# A minibinder on a DNA glycosylase, change by change

The surface under this binder has two characters. Its middle is greasy and aromatic, built from a strand and the loop beside it, and positively charged lysine and arginine side chains stand around the edge. It belongs to a putative 3-methyladenine DNA glycosylase from Verrucomicrobiota, a member of a family that removes damaged bases from DNA. The sequence shown may be one domain of the protein.

Target: MRISSKFFEKGPVAAAKALVGKRMICGECSGIVVETEAYAAENDKAAHTFTKPSAKDFISNHKAGTAYIYLNYGMYWLANVLVKGNEGNGFILIRAIRPDKGIALMMERRGKKKIGDLCSGPGKLTIAFNIGGEDHGKSFTRNPKKFWFEETKEVTTVTSDKRIGISRSKNLLWRFLEKDSKFVSKKKGR

Starting binder, 65 residues: MSLKIPLRLKLPDGRVIELPEVPAEVLAIYREFGFDVGEDADGADRPPDDAELQRLYEAVKRLVQ

Predicted complex (target, then binder):
């Protein structure tokens, strides 16, 4: 069953945790989301809305479930989902995916031969799924054409940890992972 | 060694520098700043600060002159 906009209409922490274990589909490719991070629009110094006027404008001009995609430090596209709800606004960063369909195409795009090297990082998975800047502002939920999420029958145990690659608000446990997954991006030390 | 992904940097004055591959010298500067870069990098480090951006712009400008 396809995930509707309501999924993203509560708050970024709840939605980021809930998205772990859901399937992302993009053309011929799909996989299970195994790692996410939440960023709150308010009171989160690690979020783009703390430092970037364009992120605040994006929240104002778009609905929940819209892709917020940006080029990180000039090199890596990172795909986020906009959350707007009664527990606050913010973003879910999709950090890692366990591939299930289109694996050969992902291997070609990534130049890798091992399935574990395909989508085990936020900059890796956008290459594997061919998601880039042209997809910014497209919807995951409202008549989606390129990508969407689906519910699964899997029972997913989710754990939490500190977010990676941030300099502020480091003590918040807003990184969510499928327990014991080998497809997550990295342990701490970044 | 260069990295076979595009580089797109926005200068403080609003100009955009685009390269088809990230030059080895630019990768070395990223690594000096502590960024995880390369074919196996996650791509999710913090953004560069203004001083780091200026250093990267200067290196790219020197390479493309």
């Amino acid at each position: 069953m396809r995930i509707s906009s309501k999924f993203f209409e509560k708050g970024p922490v709840a939605a980021a945790k809930a998205l772990v274990g859901k399937r992302m589909i993009c053309g011929e490719c799909s996989g299970i989301v195994v790692e996410t991070e939440a960023y709150a629009a308010e009171n989160d110094k690690a979020a783009h809305t703390f430092t970037k006027p364009s992120a605040k404008d994006f929240i104002s001009n778009h609905k929940a479930g819209t892709a917020y995609i940006y080029l990180n430090y000039g090199m890596y596209w990172l795909a986020n989902v906009l959350v707007k709800g009664n527990e606050g606004n913010g973003f879910i960063l999709i950090r890692a995916i366990r591939p299930d369909k289109g694996i050969a195409l992902m291997m070609e795009r990534r130049g890798k031969k091992k399935i574990g090297d395909l989508c085990s990082g936020p900059g890796k998975l956008t290459i594997a799924f061919n998601i880039g800047g042209e997809d910014h502002g497209k919807s995951f939920t409202r008549n989606p054409k390129k990508f969407w999420f689906e519910e699964t029958k899997e029972v997913t145990t989710v754990t939490s940890d500190k977010r990676i690659g941030i300099s502020r608000s480091k003590n918040l446990l807003w990184r969510f992972l499928e327990k014991d997954s080998k497809f997550v991006s990295k342990k701490k030390g970044r | 060694m260069s990295l076979k992904i595009p580089l797109r940097l926005k200068l403080p004055d609003g100009r955009v520098i685009e390269l088809p591959e990230v030059p080895a010298e630019v990768l070395a500067i990223y690594r000096e700043f502590g960024f995880d870069v390369g074919e196996d990098a996650d791509g999710a480090d913090r953004p560069p600060d203004d001083a780091e951006l200026q250093r990267l712009y200067e290196a790219v400008k020197r390479l493309v002159q």

Structures and binding outcomes alike come from a structure prediction model judging the interface; nothing here has been measured.

In the starting design, the binder's I5, V22, Y30 and V37 lie against the target's M75, while Y30, F35, D45 and P48 meet the target's Y73. The binder's acids E39, D40 and D42 pair with the target's K112 and R95. Each mutant below is compared with the running best, which is replaced only when a mutant is predicted to beat it.

## 1. V37I

Loop residue V37 of the binder rests on the target's M75. Does V37I cost us anything in predicted binding to the target?

Yes, and heavily: predicted binding falls far below the starting design, which stays the running best. I37 still touches M75 and adds Y73, so lost contact doesn't explain the drop. The extra bulk may crowd a tight spot, though that is only an inference.

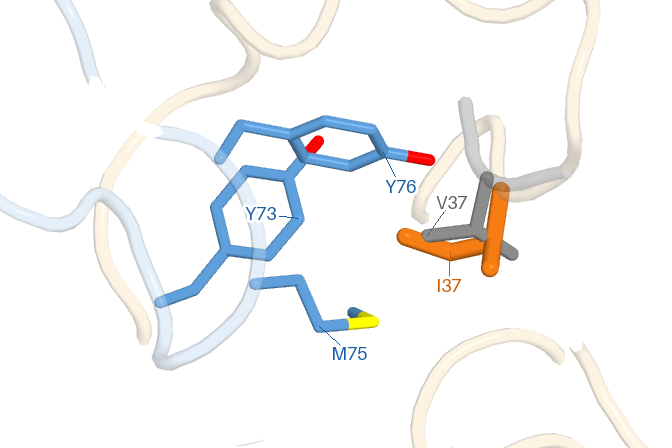
Close-up of V37I with the target's Y73, M75 and Y76; the old side chain is gray, the new one orange and the target's residues blue. Only one of the repeated predictions is pictured each time, with dashes for its possible hydrogen bonds; a bond that most other predictions lack is treated as absent in the text.

## 2. I5R + R15E + P48M

On the binder, I5 lies against the target's M75 and Y76, P48 sits on Y73, and R15 touches nothing lasting. Could you say whether I5R + R15E + P48M is a favourable change for predicted binding?

Neutral, neither favourable nor harmful, so the running best stands. R5 keeps M75 and Y76 and reaches I127, but comes near the target's R110, a like charge. M48 still covers Y73, and E15 touches nothing. Perhaps the long arginine chain gains in contact what it loses in repulsion.

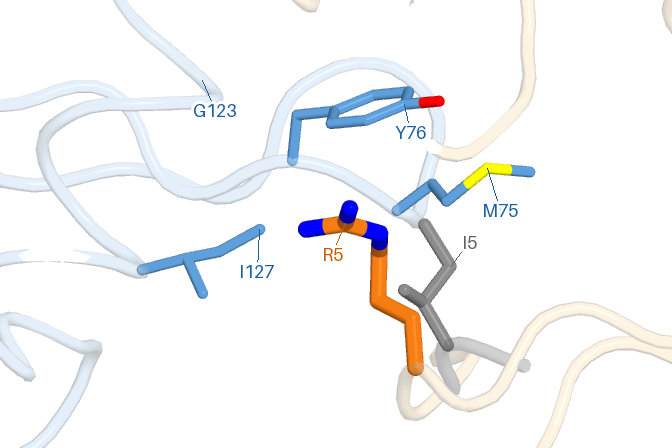
Close-up of I5R with the target's M75, Y76, G123 and I127.

## 3. G43S + A44P + P48H

G43's backbone hydrogen-bonds to the target's N72, A44 only grazes its surroundings, and P48 sits on Y73. Assuming the G43S + A44P + P48H variant were built, would it be expected to beat the running best?

Probably not; it is predicted to fall short, and the running best is unchanged. P44 gains backbone hydrogen bonds to N72 and Y73, but S43 and H48 lose their hold. Nearby, D42 gives up its salt bridge with R95, and E39 its backbone bond to R110. The lost charge pairing may matter most, but the three changes can't be separated.

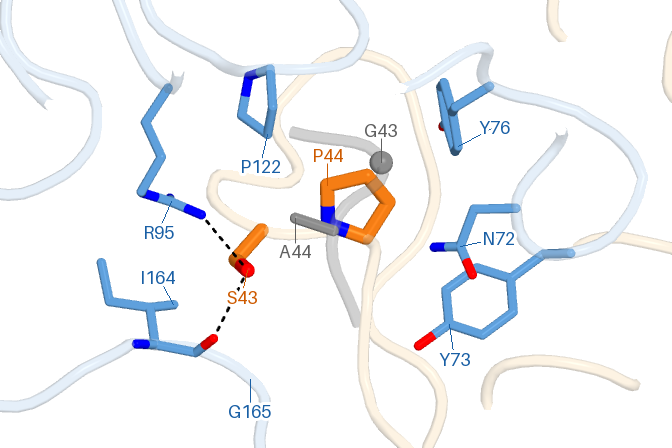
Close-up of G43S and A44P with the target's N72, Y73, Y76, R95, P122, I164 and G165.

## 4. K10E + D45E

K10, on the binder's first strand, has no lasting contact with the target. D45 hydrogen-bonds to N72 through its backbone and lies against Y73. Had the design carried K10E + D45E, would it be predicted to hold the target more firmly?

Yes, more firmly, and both changes carry forward into a new running best. E45 keeps the contacts of D45, E10 still touches nothing, and I5 even loses M75. The contacts don't explain the predicted gain, nor show which change brings it.

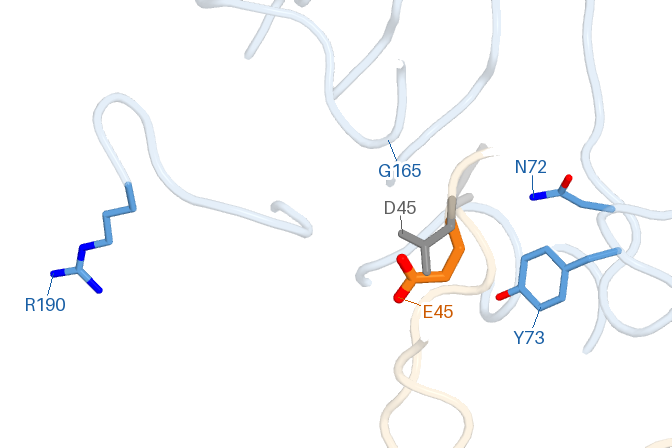
Close-up of D45E with the target's N72, Y73, G165 and R190.

## 5. V22Y + D40Y + E45Y

Here three loop residues become tyrosine. V22 rests on M75, D40 forms a salt bridge with K112 and a backbone hydrogen bond to K124, and E45 meets N72 and Y73. Does V22Y + D40Y + E45Y make the binder stick better, as far as the model can tell?

No, it makes predicted binding far worse, and the running best stays. The model no longer finds a dependable way to dock this mutant, so its new contacts can't be read. Losing the acid that faces K112 is one plausible reason among several.

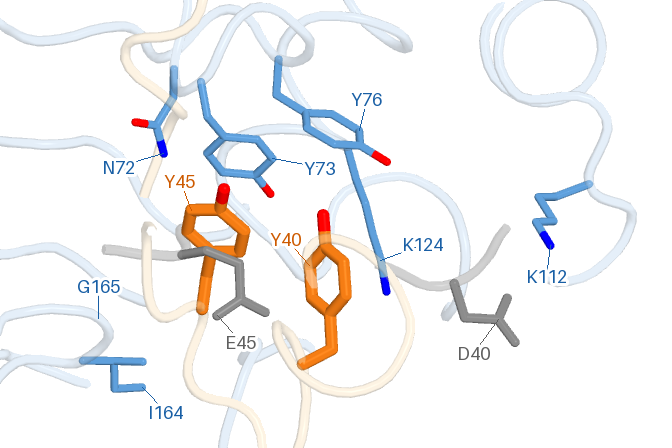
Close-up of D40Y and E45Y, laid onto the earlier design's pose, with the target's N72, Y73, Y76, K112, K124, I164 and G165.

## 6. L11S

L11 sits on the binder's first strand without lasting contact with the target. Does L11S cost us anything in predicted binding?

No cost; predicted binding holds about level, and the running best is kept as it was. S11 touches nothing either. Elsewhere, I5 and L27 now meet M75, while R8 leaves L71. These small exchanges may cancel out.

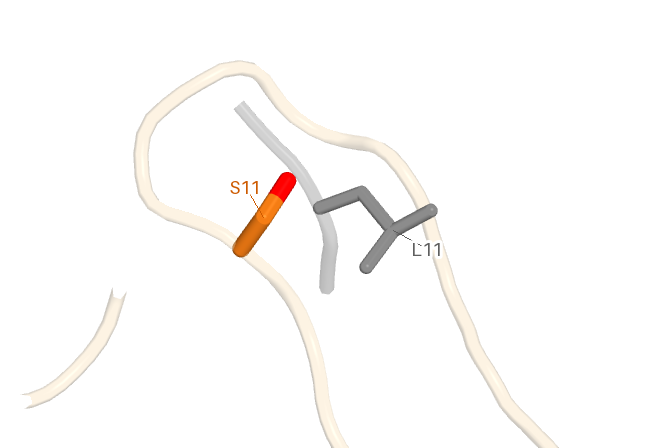
Close-up of L11S; no target residue is close enough to be drawn.

## 7. R8M + Y30W

R8 lies on the target's L71 and shares a backbone-to-backbone hydrogen bond with G74. On the binder's first helix, Y30 covers Y73 and M75, and its side chain hydrogen-bonds to Y73's backbone. Is R8M + Y30W a favourable change for predicted binding?

No, strongly unfavourable, and the running best remains. The model can't place the mutant reliably. Tryptophan is bulkier than tyrosine and may not fit, but R8M could equally be at fault.

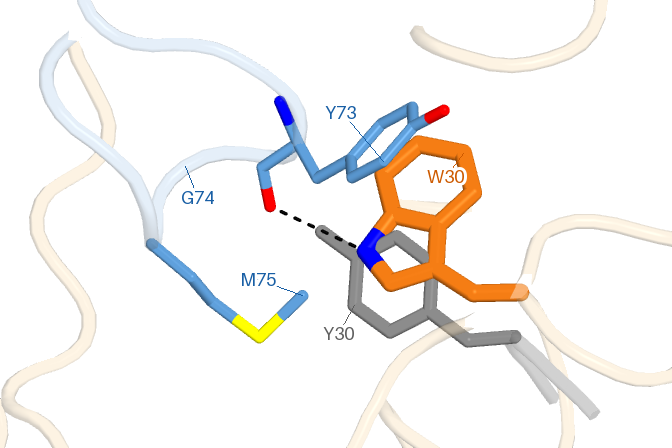
Close-up of Y30W with the target's Y73, G74 and M75.

## 8. L27F + E45L

L27, on the first helix, just brushes M75, while E45 bonds to N72 through its backbone and lies on Y73. Would the L27F + E45L variant be expected to beat the running best?

Probably not; it is predicted to fall far short, and nothing carries forward. Again no reliable docking emerges. One change adds bulk and the other removes a charge; either could be to blame.

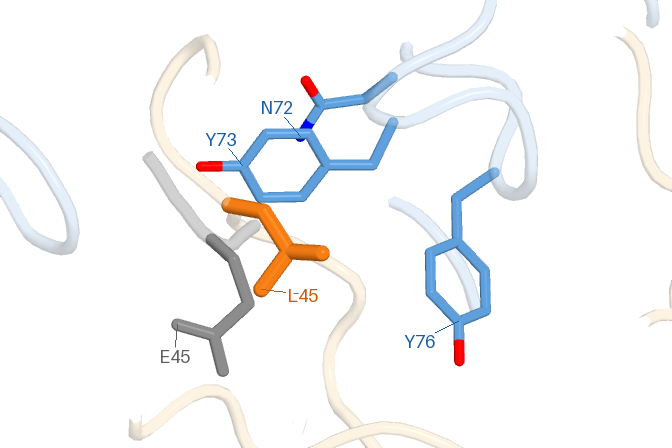
Close-up of E45L with the target's N72, Y73 and Y76.

## 9. V22I

V22 is a loop residue resting on M75. This change stands alone and adds one carbon. Had the design carried V22I, would the binder be predicted to hold on more firmly?

No, far less firmly, so V22 stays in the running best. The model loses its dependable docking. A slightly larger side chain may be too much here, at least with the rest of this sequence around it.

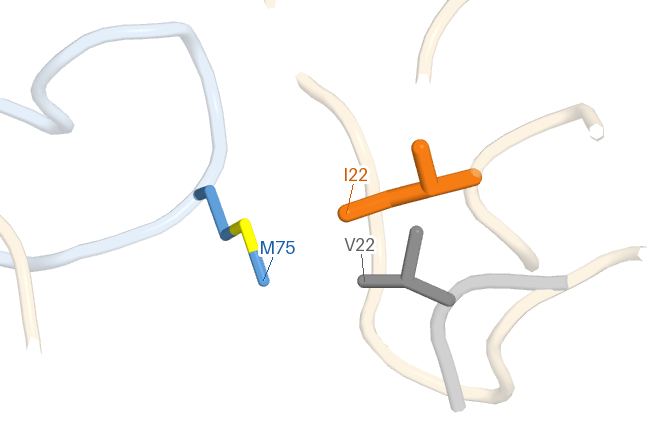
Close-up of V22I with the target's M75.

## 10. R8K + A44F + E45D

R8 touches L71 and bonds to G74 backbone to backbone, A44 lies on P122, and E45 meets N72 and Y73. Does R8K + A44F + E45D make the binder stick better by prediction?

No, it makes predicted binding far worse, and the running best keeps its place. Yet K8 and D45 retain the old contacts, and F44 adds I164 and G165 to P122. The contacts don't explain the loss, which is a reminder that more touching isn't always better.

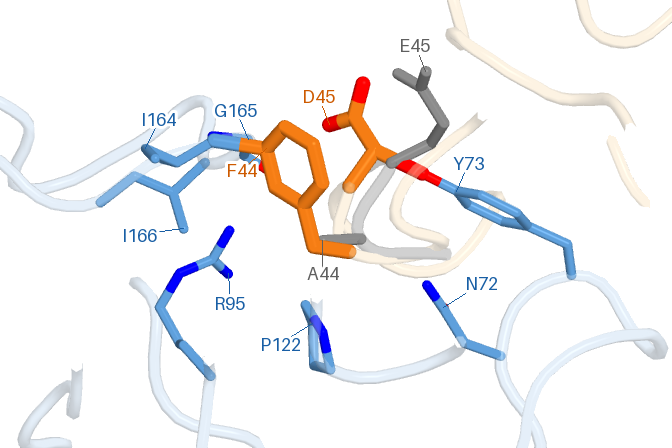
Close-up of A44F and E45D with the target's N72, Y73, R95, P122, I164, G165 and I166.

## 11. L11S + V22I + E45D

L11 has no lasting contact, V22 rests on M75, and E45 meets N72 and Y73. Does combining L11S + V22I + E45D cost us anything in predicted binding?

No, it gains predicted binding, and all three changes join the running best. I22 and D45 keep the old contacts; I5 and L27 gain M75, while R8 loses L71. V22I failed alone, so its neighbours seem to decide whether it is tolerated. The contacts don't show which partner helps.

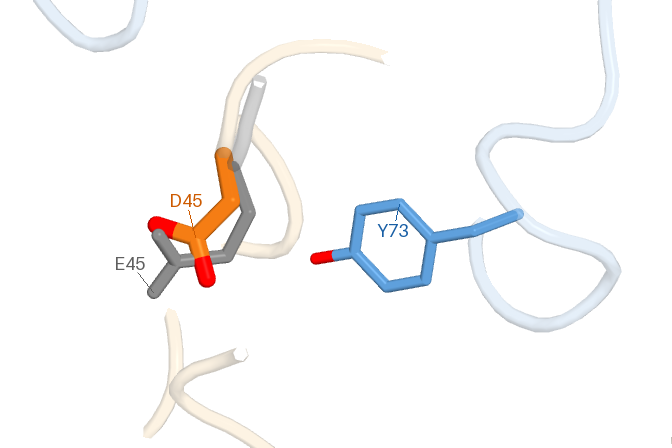
Close-up of E45D with the target's Y73.

## 12. F35S

F35 is a loop residue whose ring lies against the target's Y73. Is F35S a favourable change for predicted binding?

No, very unfavourable, and F35 stays in the running best. The model finds no dependable docking. Serine is small and polar, so the likely reason is the loss of a greasy aromatic partner for Y73.

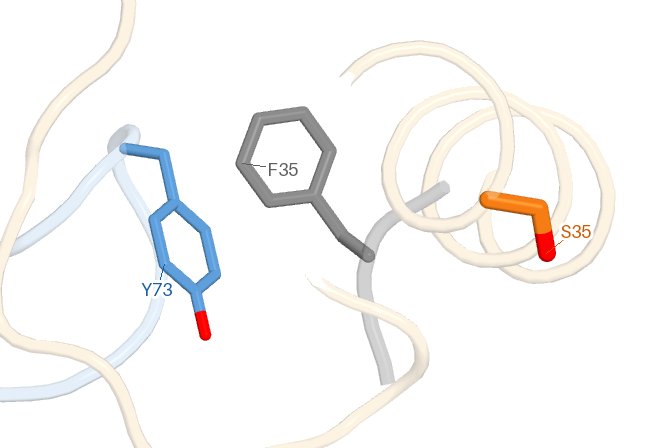
Close-up of F35S, laid onto the earlier design's pose, with the target's Y73.

## 13. P47E

P47, in a binder loop, makes only glancing contact with the target's H48 and N72. Would the P47E variant be expected to beat the running best?

Most likely, yes, and E47 carries forward. It hydrogen-bonds to H48 and Y70 and lies against Y70 and N72. Around it, V37 reaches Y73, A44 reaches L78, and D45 trades its N72 bond for one to Y73. A polar, charged side chain probably suits these polar neighbours better than proline.

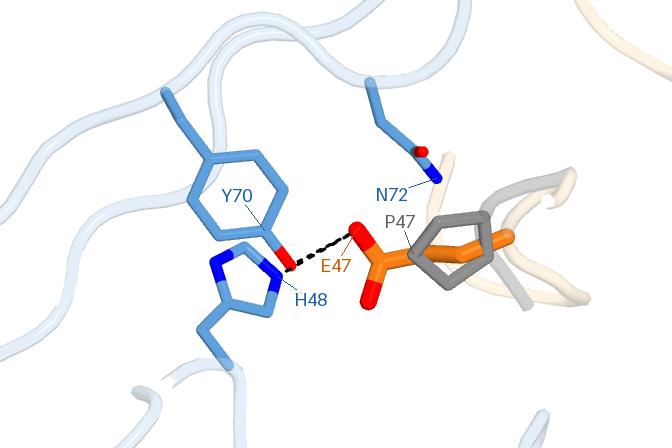
Close-up of P47E with the target's H48, Y70 and N72.

## 14. E39V

E39 forms a salt bridge with K112 and a backbone hydrogen bond to R110. Had the design carried E39V, would it be predicted to grip the target more firmly?

No, far less firmly, and E39 remains in the running best. V39 touches nothing lasting and the whole binder shifts, costing D42 its salt bridge with R95 and V37 its hold on Y73. Valine has no charge to offer K112, which is the likely reason.

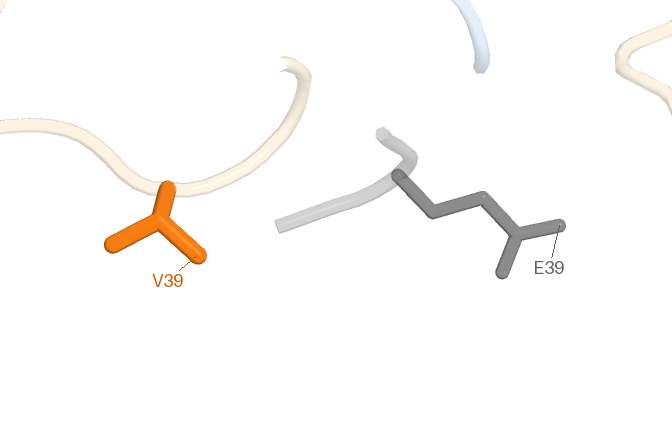
Close-up of E39V, with the old binder laid onto the new pose; no target residue is close enough to be drawn.

## 15. R15E + I22V + A44S

R15 touches nothing lasting, I22 rests on M75, and A44 lies on L78 and P122. Does R15E + I22V + A44S improve predicted binding?

No, it stays roughly where it was, and the running best is unchanged. V22 keeps M75, and S44 keeps P122 and hydrogen-bonds to R95. But E39 and D42 lose their salt bridges with K112 and R95. The new polar contact may offset part of that loss.

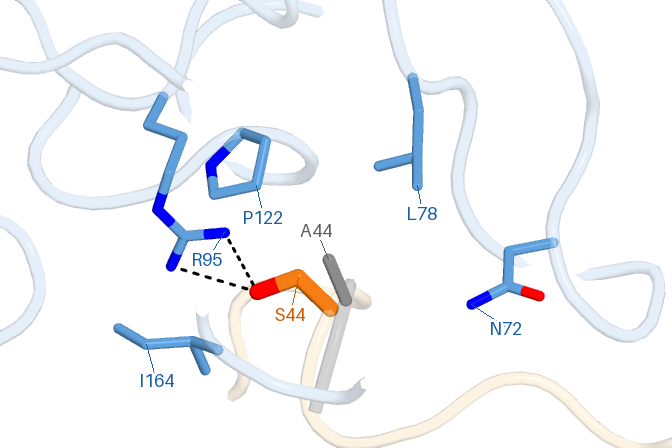
Close-up of A44S with the target's N72, L78, R95, P122 and I164.

## 16. E10K + I22T + Y57F

I22 rests on M75; E10 and Y57 have no lasting contact with the target. Does E10K + I22T + Y57F cost us anything in predicted binding?

Yes, a great deal, and the running best stands. No dependable docking is found. Threonine is more polar than isoleucine and may suit greasy M75 less, but the other two changes can't be cleared.

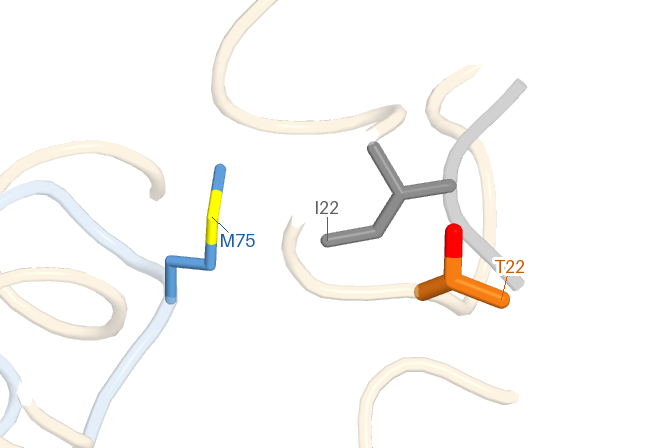
Close-up of I22T, laid onto the earlier design's pose, with the target's M75.

## 17. L7S + I22Y + E47I

L7 lies on G74, I22 rests on M75, and E47 hydrogen-bonds to H48 and Y70 while lying against Y70 and N72. Is L7S + I22Y + E47I favourable for predicted binding?

No, markedly unfavourable, and the running best holds. S7 and Y22 lose contact, and I47 keeps only a backbone-to-backbone bond, now with G165. P6 picks up some greasy contact, evidently not enough. Isoleucine can't replace glutamate's side-chain hydrogen bonds, a likely part of the loss.

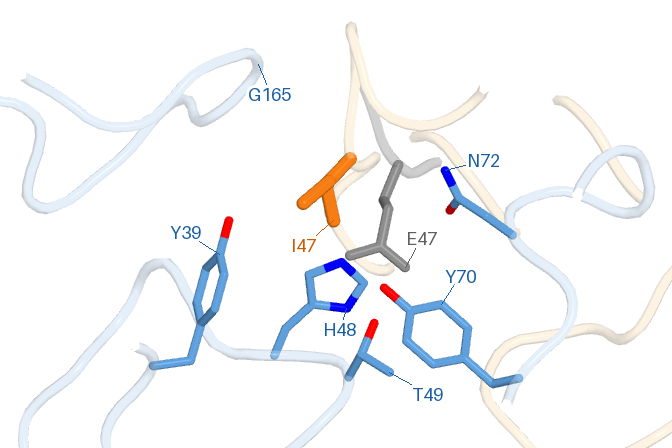
Close-up of E47I with the target's Y39, H48, T49, Y70, N72 and G165.

## 18. D42R

D42 pairs with R95, lies on G121 and P122, and bonds to G123 backbone to backbone. Would the D42R variant be expected to beat the running best?

Probably not; it is predicted to fall short, and D42 stays. R42 keeps G121 and G123 and finds S185, but the salt bridge is gone. Putting a positive charge where an acid met R95 is the likely problem.

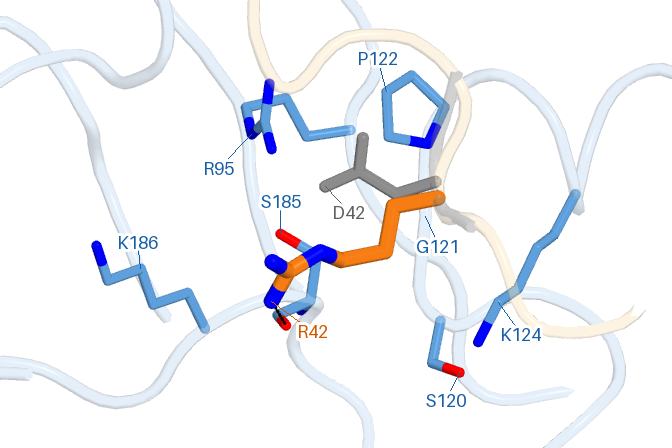
Close-up of D42R with the target's R95, S120, G121, P122, K124, S185 and K186.

## The best design

The overall best is the P47E mutant from trial 13, predicted to bind far better than the start. It differs by K10E, L11S, V22I and P47E; position 45 is back to its original aspartate.

Final binder: MSLKIPLRLESPDGRVIELPEIPAEVLAIYREFGFDVGEDADGADREPDDAELQRLYEAVKRLVQ

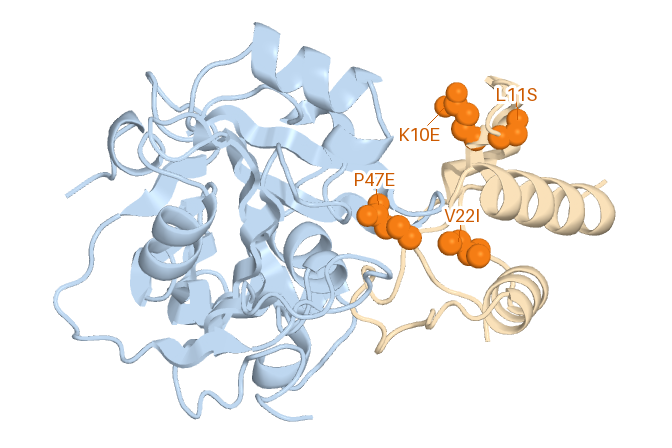
The whole final complex, target pale blue and binder pale orange, with the side chains that differ from the start as orange spheres.

## What this target wants from a binder

The predictions favor a greasy centre with acids around it. Against the target's Y73 and M75, keep the aromatic ring of F35 and the compact valine at 37; each failed badly when changed alone. Position 22 favors a small aliphatic side chain, valine or isoleucine depending on its surroundings, while tyrosine and threonine appeared only in losing combinations. Y30 is best left alone, though its one change came with another.

Facing the positive K112 and R95, the predictions favor acids at 39 and 42, and probably at 40, where the only replacement came in company. At 47, glutamate reaches H48 and Y70, and is favored over proline. Position 45 accepts aspartate or glutamate; tyrosine and leucine there appeared only in poor mixtures. Position 44 seems to prefer something small, since serine held level in company while proline and phenylalanine came with losses.

Avoid removing or reversing the acids at the charged edge, and avoid adding bulk merely to touch more of the target. Away from the contacts, L11S alone is neutral, and the value of K10E remains unisolated.